The starting design is a nanobody that sits against the C-terminal domain-containing gliding motility protein GldM from Weeksellaceae, holding on almost entirely through its CDR3 loop.

Target: MKSIFFHSRWYLMCLLFFGYTQSFAQLSQNQEGSPAQCTQKLKLISDKMMFTQNRQEKPVKVDIIIDPLSSTIKTILQEPGQKVPSERIYQIKNMNCTVNDNFTFGRVIYSVASNNPDGSFSSGEFLLEATKRGLFFSNTIDPPQDKAIIPITKFEKL

Starting nanobody: QVQLVESGGGLAKPGGSLRLSCVATGTISSKNYMGWYRQAPGKDRELVAEIDSDGIANYADSVKGRFTISRDDAKNAVYLQMSDLKSEDTAVYYCNIRMFDRILTFGFIREYWGQGTRVTVSS

Predicted complex (target, then binder):
């Protein structure tokens, strides 16, 4: 069986977020209608990634800036010994917010896209999940053997 | 870089046939989906057919039994054989390729689109 990105039913749901030229205006309206805690600019900070398959931790400086009003997520990652941080900006296409106002329970799901230098684009889905054990940032497309989870150690409302 | 070049569109009468071709230039992943989408005037873009790298195809209900998708991996090409054409098949047809990609440790789906080829079905 192929990975989930090859299933047509999965891709039809993704097409509703990526295939409409009017979707950008509708996504902006949807974000404006979200709970107030999900319209605030956030800075999420971590010092590691966790890999679910082996329970290994990898030290990495992580800054994640989520700006719903500009519809962007910026990720900044710097491994030990890396001179210049790696960074990427993503456009938020849709946001599903079910997290409580102090980010201790629930989740936010961000459907995102990023333009590539060759003129293509890449689409994906980020998850910010609040649990009793803490706040975690991850990507939902990755299969379990490749999934990296970023435990958030500092959370700032900007 | 990858570019998609469509061809084979044009004018057809109801009941007629057309064959659309799309050739990808450049390097693409061996694990991918190739497909055709269409957009009629005043309507949203919709999936017509797609085919994975194992040759498994999926079709929109409106074209099942009339259209056939196929691929030629040696040429990096995907084809849409359109038979029993109807006026509602009039649209711009777009080639699409999707593949897995990784950006800063996170998995993503990378997409390429052609510029489109017009199909007109009229009596």
């Amino acid at each position: 069986m192929k990975s989930i990105f090859f299933h047509s039913r999965w891709y039809l749901m993704c097409l509703l977020f990526f295939g409409y030229t009017q979707s950008f205006a509708q996504l902006s309206q949807n974000q404006e209608g979200s709970p107030a805690q999900c319209t605030q600019k956030l800075k999420l900070i971590s010092d590691k990634m966790m890999f679910t398959q082996n329970r290994q931790e990898k030290p990495v400086k992580v800054d994640i800036i989520i700006d719903p009003l500009s519809s962007t997520i910026k990720t900044i990652l710097q491994e030990p010994g890396q001179k210049v941080p790696s960074e990427r900006i993503y456009q938020i296409k849709n946001m599903n917010c079910t997290v409580n106002d102090n980010f201790t329970f629930g989740r936010v799901i961000y459907s995102v896209a990023s333009n590539n230098p060759d003129g293509s684009f890449s689409s994906g889905e980020f998850l910010l999940e609040a649990t009793k054990r803490g706040l975690f940032f991850s990507n939902t497309i990755d299969p379990p053997q490749d999934k990296a989870i970023i435990p958030i150690t500092k959370f700032e409302k900007l | 870089q990858v570019q998609l070049v469509e061809s084979g569109g044009g004018l057809a009468k109801p009941g007629g046939s057309l064959r659309l071709s799309c050739v990808a230039t450049g390097t693409i992943s061996s694990k991918n989906y190739m497909g055709w989408y269409r957009q009629a005037p005043g309507k949203d873009r919709e999936l017509v057919a797609e085919i994975d790298s194992d040759g498994i195809a999926n079709y929109a209900d409106s074209v099942k039994g009339r259209f056939t998708i196929s691929r030629d991996d040696a040429k990096n090409a995907v084809y849409l054989q359109m038979s029993d054409l109807k006026s509602e098949d009039t649209a711009v047809y777009y080639c699409n390729i999707r593949m897995f990609d990784r950006i800063l440790t996170f998995g993503f789906i990378r997409e390429y689109w052609g510029q489109g080829t017009r199909v007109t079905v009229s009596s």

Residues are numbered sequentially along each chain, not by an antibody scheme. The binder's Phe106 and Phe108 rest on the target's strands, its Ile109 and Glu111 pair backbones with one strand, and its Arg102 and Arg110 reach acidic loops. Nothing here was measured: all structures and binding effects are computed. Each mutant is compared with the baseline, the best design so far.

## Position 53

What happens when the binder's Ser53, in CDR2, changes to Tyr? The mutant is predicted to bind far more weakly. Serine has no steady target contact, and with tyrosine the complex cannot be placed reliably. The contacts do not explain why.

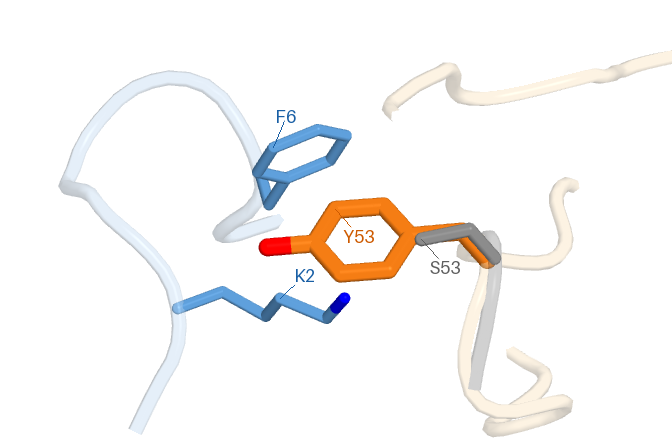
Ser53 to Tyr overlaid on the baseline pose, with the old side chain gray, the new one orange and target Lys2 and Phe6 blue. Dashes in these pictures mark polar contacts in a single prediction; the text follows the consensus of the predictions, so the two can differ.

## Position 102

How does Arg102 to Lys, in CDR3, fare? Predicted affinity is about unchanged. Arginine forms salt bridges with target Asp142 and Asp146; lysine keeps the first and hydrogen-bonds to Asp146's backbone. The pose shifts, bringing the binder's Phe100 against target Ile141. Either positive side chain seems adequate, and the baseline stays.

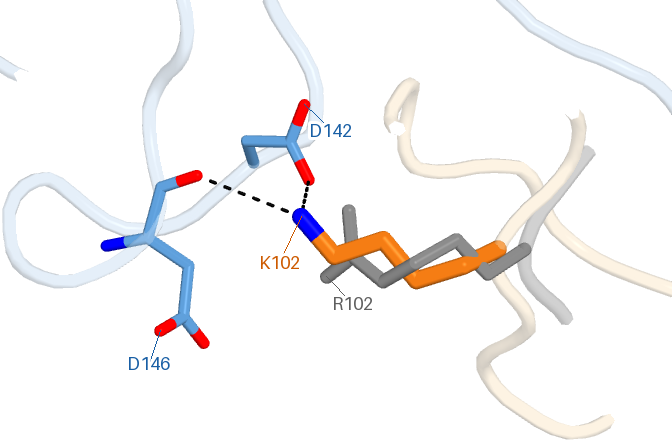
Arg102 to Lys, with target Asp142 and Asp146.

## Position 52

And Asp52 to Asn, in CDR2? Predicted affinity is much lower. The aspartate makes no lasting target contact, yet neutralizing it leaves the pose uncertain, for reasons the contacts do not reveal.

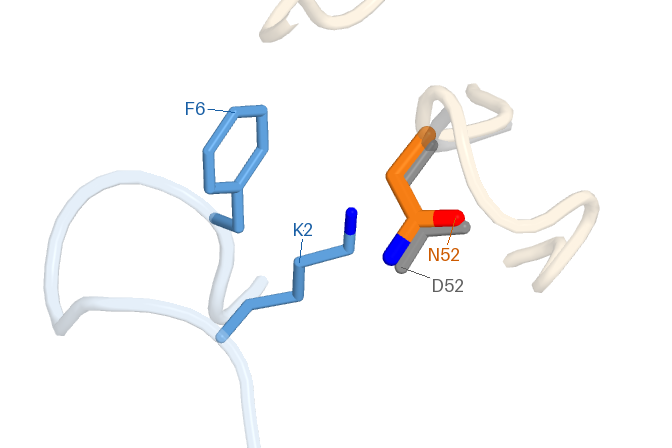
Asp52 to Asn on the baseline pose, with target Lys2 and Phe6.

## Position 108

What does Phe108 to Trp do in CDR3? It is predicted to weaken binding greatly. Phenylalanine nestles against target Tyr90, Val112, Ser122, Ser123, Gly124 and Phe126, whereas tryptophan yields no dependable pose. The larger ring may not fit.

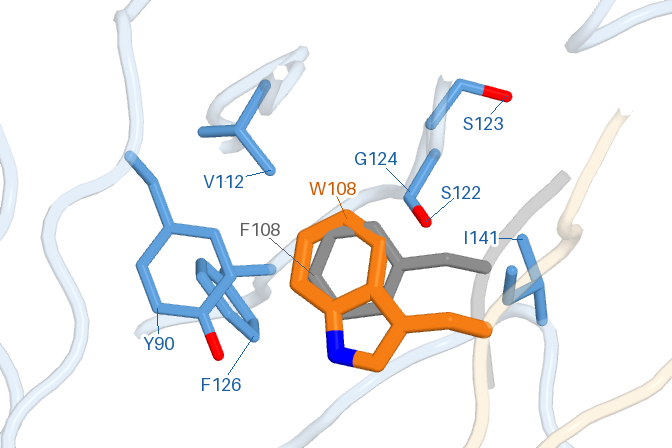
Phe108 to Trp, with target residues including Tyr90, Val112 and Phe126.

## Position 31

What about Lys31 to Ile, in CDR1? This mutant is predicted to bind much more weakly, with no clear placement. The lysine has no stable partner on the target, so the loss is unexplained.

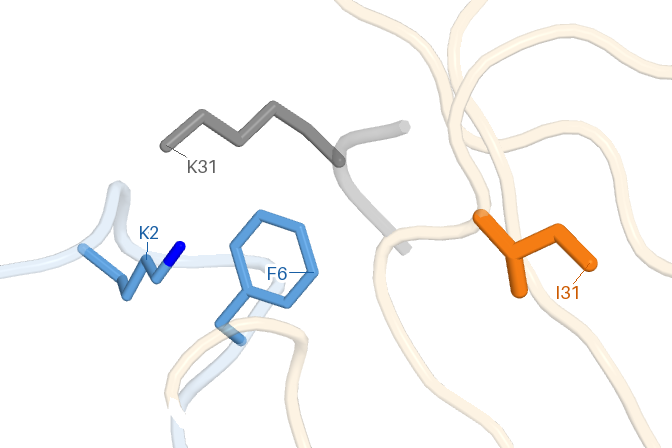
Lys31 to Ile on the baseline pose, with target Lys2 and Phe6.

## Position 110

What follows from Arg110 to Leu, in CDR3? Predicted affinity is far lower. Arginine lies against target Asn116, forms a salt bridge with Asp118 and hydrogen-bonds to Ser120. Leucine's side chain can make neither polar bond, which may be why no pose settles.

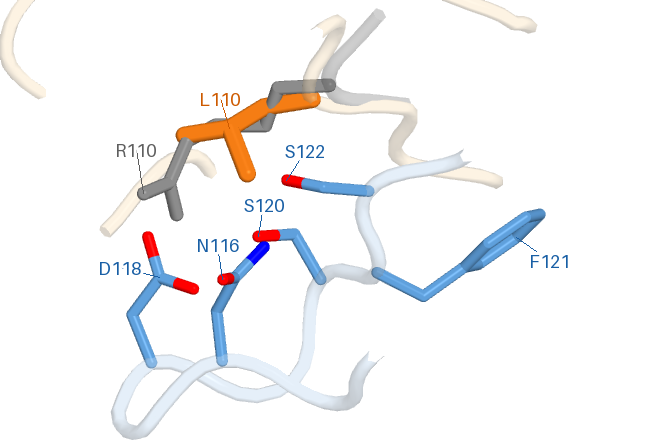
Arg110 to Leu on the baseline pose, with target Asn116, Asp118 and Ser120.

## Position 106

How does Phe106 to Ile play out in CDR3? The substitution is predicted to weaken binding sharply. The ring covers target Phe126, Phe137, Ser138, Asn139 and Ile150; with isoleucine, the fit is unresolved. A smaller, branched side chain probably cannot fill this largely hydrophobic patch.

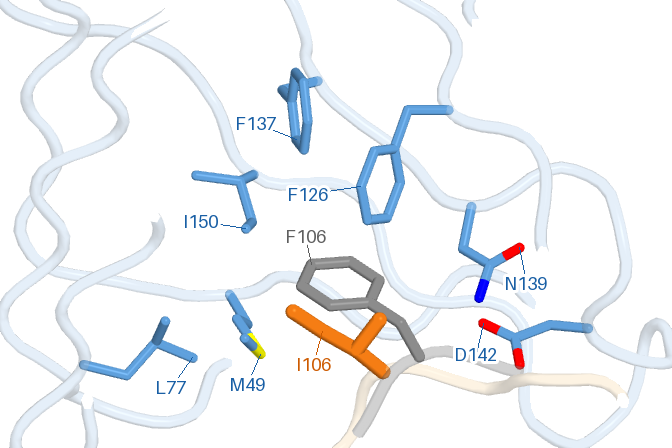
Phe106 to Ile, with target residues including Phe126, Phe137 and Ile150.

## Position 100

Does Phe100 to Val, in CDR3, matter? Predicted affinity is much lower, and the pose becomes unreliable. Phenylalanine only grazes target Ile141 and Asp142, so contacts explain little. Perhaps short, branched valine disturbs the loop's shape.

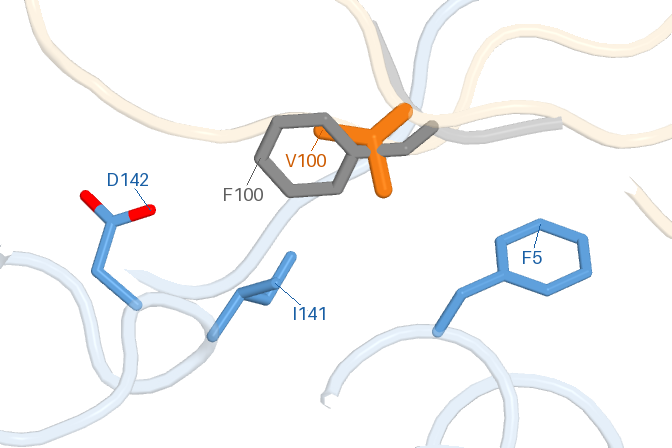
Phe100 to Val, with target Phe5, Ile141 and Asp142.

## Position 110 again

What if Arg110 changes to Lys? The mutant is predicted to bind far more weakly, without a trustworthy pose. Lysine keeps the charge, but leucine and lysine both lack the flat guanidinium group, which seems needed to engage target Asp118 and Ser120 together.

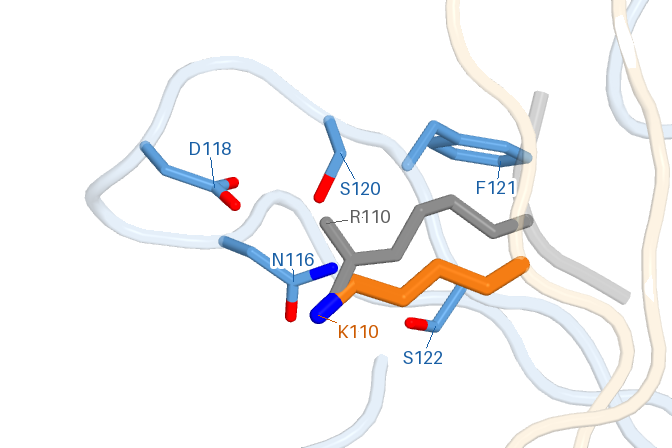
Arg110 to Lys on the baseline pose, with target Asn116, Asp118 and Ser120.

## Position 102 again

And Arg102 to Ser? This is predicted to weaken binding greatly, leaving the placement in doubt. Serine cannot replace the salt bridges to target Asp142 and Asp146. Since lysine is tolerated, a long, positive side chain appears to be the requirement.

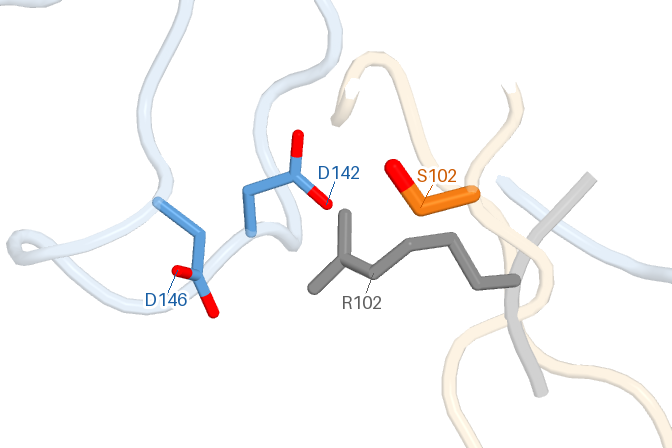
Arg102 to Ser, with target Asp142 and Asp146.

## Position 112

What comes of Tyr112 to Phe, in CDR3? Predicted affinity is far lower, and no convincing pose emerges. Tyrosine leans on target Asp118 and Ser120 and hydrogen-bonds to Asp118. Only the hydroxyl is removed, suggesting that this bond matters.

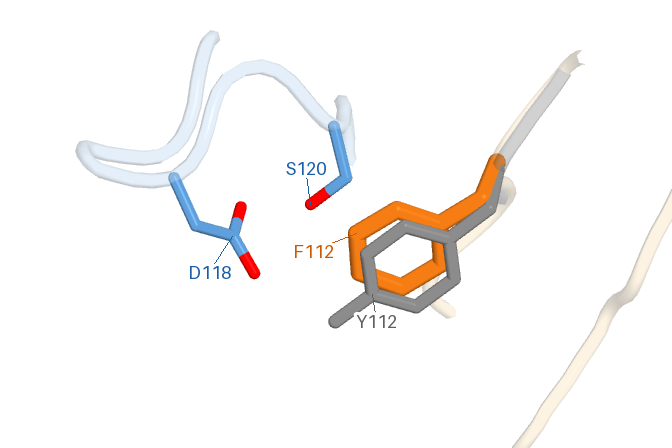
Tyr112 to Phe on the baseline pose, with target Asp118 and Ser120.

## Position 108 again

How about Phe108 to Gln? The mutant is predicted to bind much more weakly and cannot be positioned with confidence. Polar glutamine replaces the ring that meets target Tyr90, Val112 and Phe126. Taken with tryptophan, this suggests the site selects for both size and hydrophobicity.

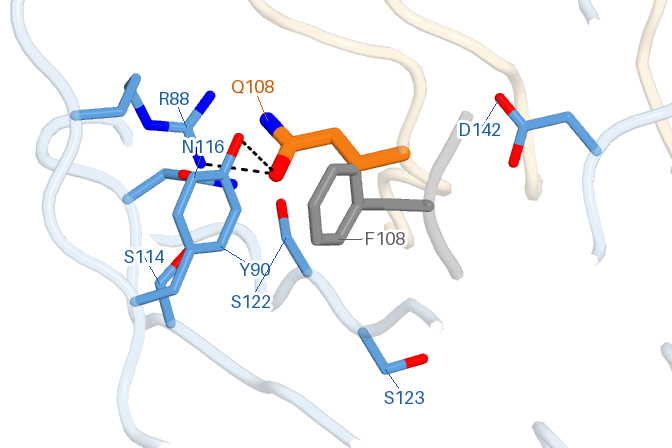
Phe108 to Gln, with target residues including Arg88, Tyr90 and Ser122.

## Position 109

What is the effect of Ile109 to Ser, in CDR3? Predicted affinity is much lower, with the pose undetermined. Isoleucine pairs backbones with target Ser123 and touches Ile141. Serine could still make the backbone bond, so the missing hydrophobic bulk is the likelier cause.

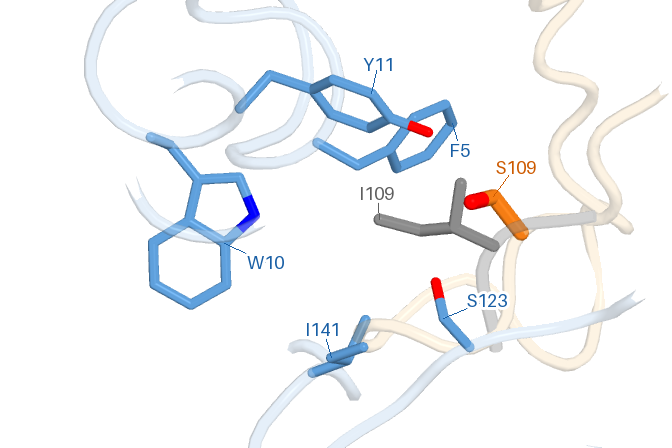
Ile109 to Ser on the baseline pose, with target residues including Trp10, Ser123 and Ile141.

## Position 109 again

Does Ile109 to Asp differ? It too is predicted to weaken binding greatly, and no firm pose results. Like serine, aspartate puts a polar group where isoleucine meets target Ile141, and it probably suits those nonpolar surroundings poorly.

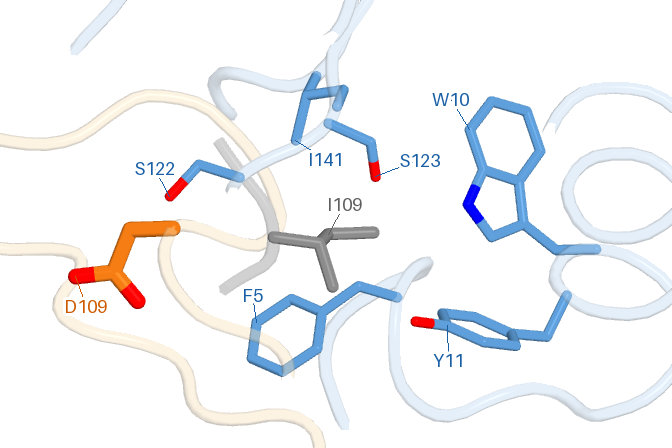
Ile109 to Asp on the baseline pose, with target residues including Trp10, Ser123 and Ile141.

## Position 100 again

What does Phe100 to Arg bring? The mutant is predicted to bind more tightly. A glancing contact becomes a salt bridge with target Asp142, although the binder's Arg102 loses its bridge to Asp146. Unlike valine, arginine offers reach and a charge that plausibly suits this acidic loop. This mutant becomes the baseline.

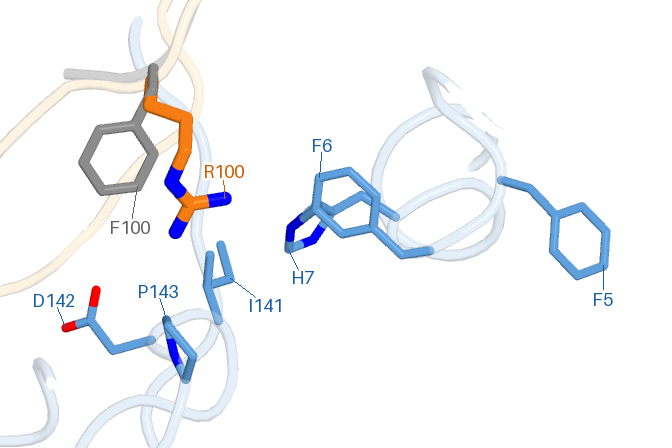
Phe100 to Arg, with target residues including Ile141, Asp142 and Pro143.

## Position 32

With Arg100 in place, what does Asn32 to Glu do in CDR1? Predicted affinity is higher. Neither residue contacts the target steadily, so the effect seems indirect. The binder's Ile109 gains contact with target Trp10, while its Gln1 leaves Asp118, its Leu104 leaves Arg88 and its Arg100 loses the Asp142 bridge. These changes offer no clear explanation. Glu32 joins the baseline.

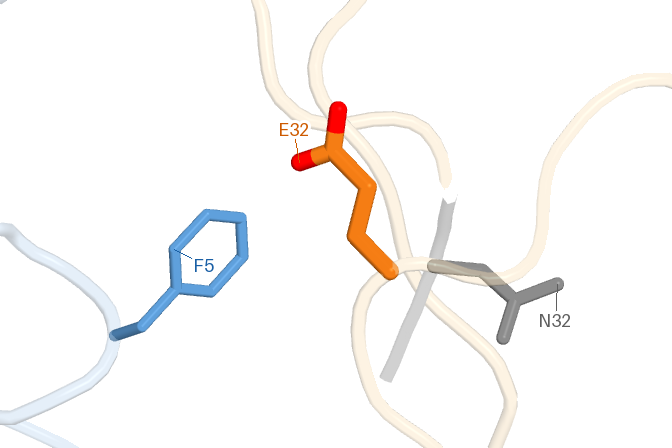
Asn32 to Glu, with target Phe5.

## Position 112 again

What happens with Tyr112 to Arg? The substitution is predicted to weaken binding severely, and the pose is no longer dependable. Arginine could in principle pair with target Asp118, but this result and phenylalanine's suggest that tyrosine's ring and hydroxyl are needed together.

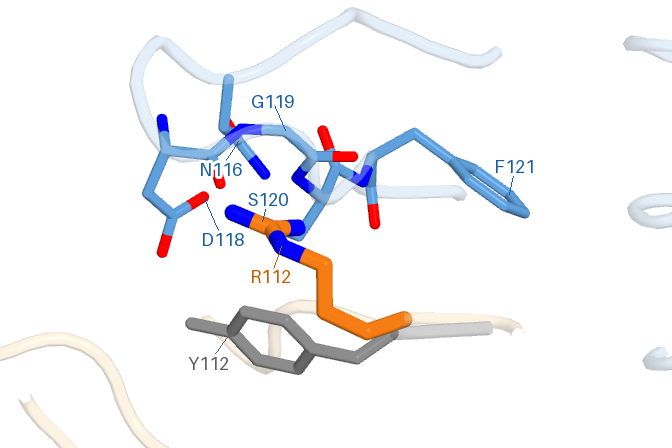
Tyr112 to Arg on the baseline pose, with target residues including Asp118 and Ser120.

## Position 104

And Leu104 to Arg, in CDR3? The mutant is predicted to bind more weakly. Leucine now rests against target Leu77; arginine instead forms a salt bridge with Glu79 and touches and hydrogen-bonds to Ser86. The pose shifts: the binder's Ile109 gains target Ile141, but its Asp101, Ile103 and Phe106 lose Ser122, Tyr90 and Ser138, respectively. The new bonds apparently do not repay those losses.

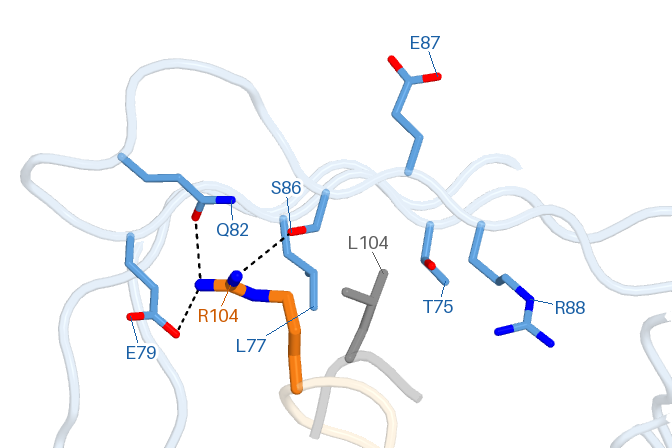
Leu104 to Arg, with target residues including Leu77, Glu79 and Ser86.

## What the target wants

The best design carries Phe100 to Arg and Asn32 to Glu. It is predicted to bind far more tightly than the start, though its modelled interface is only moderately certain.

Final nanobody: QVQLVESGGGLAKPGGSLRLSCVATGTISSKEYMGWYRQAPGKDRELVAEIDSDGIANYADSVKGRFTISRDDAKNAVYLQMSDLKSEDTAVYYCNIRMRDRILTFGFIREYWGQGTRVTVSS

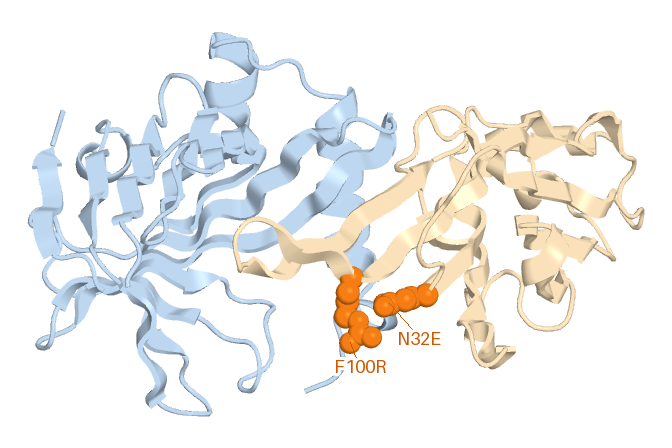
The final complex, target pale blue and binder pale orange, with the changed side chains as orange spheres.

The predictions favor an interface carried by CDR3. Its hydrophobic core wants phenylalanine at binder positions 106 and 108, isoleucine at 109 and leucine at 104. Around that core, the target's Asp142 loop favors arginine or lysine at binder position 102, while its Asp118 loop favors Arg110 and Tyr112 specifically. The binder's Arg100 and Glu32 help, although neither holds a steady target contact in the final model.

The predictions argue against resizing the two core rings, putting polar side chains at 104, 108 or 109, removing the charge at 102, or using valine at 100. They also caution against treating noncontacting residues as free to change: the substitutions tried at the binder's Lys31, Asp52 and Ser53 all lower predicted affinity sharply.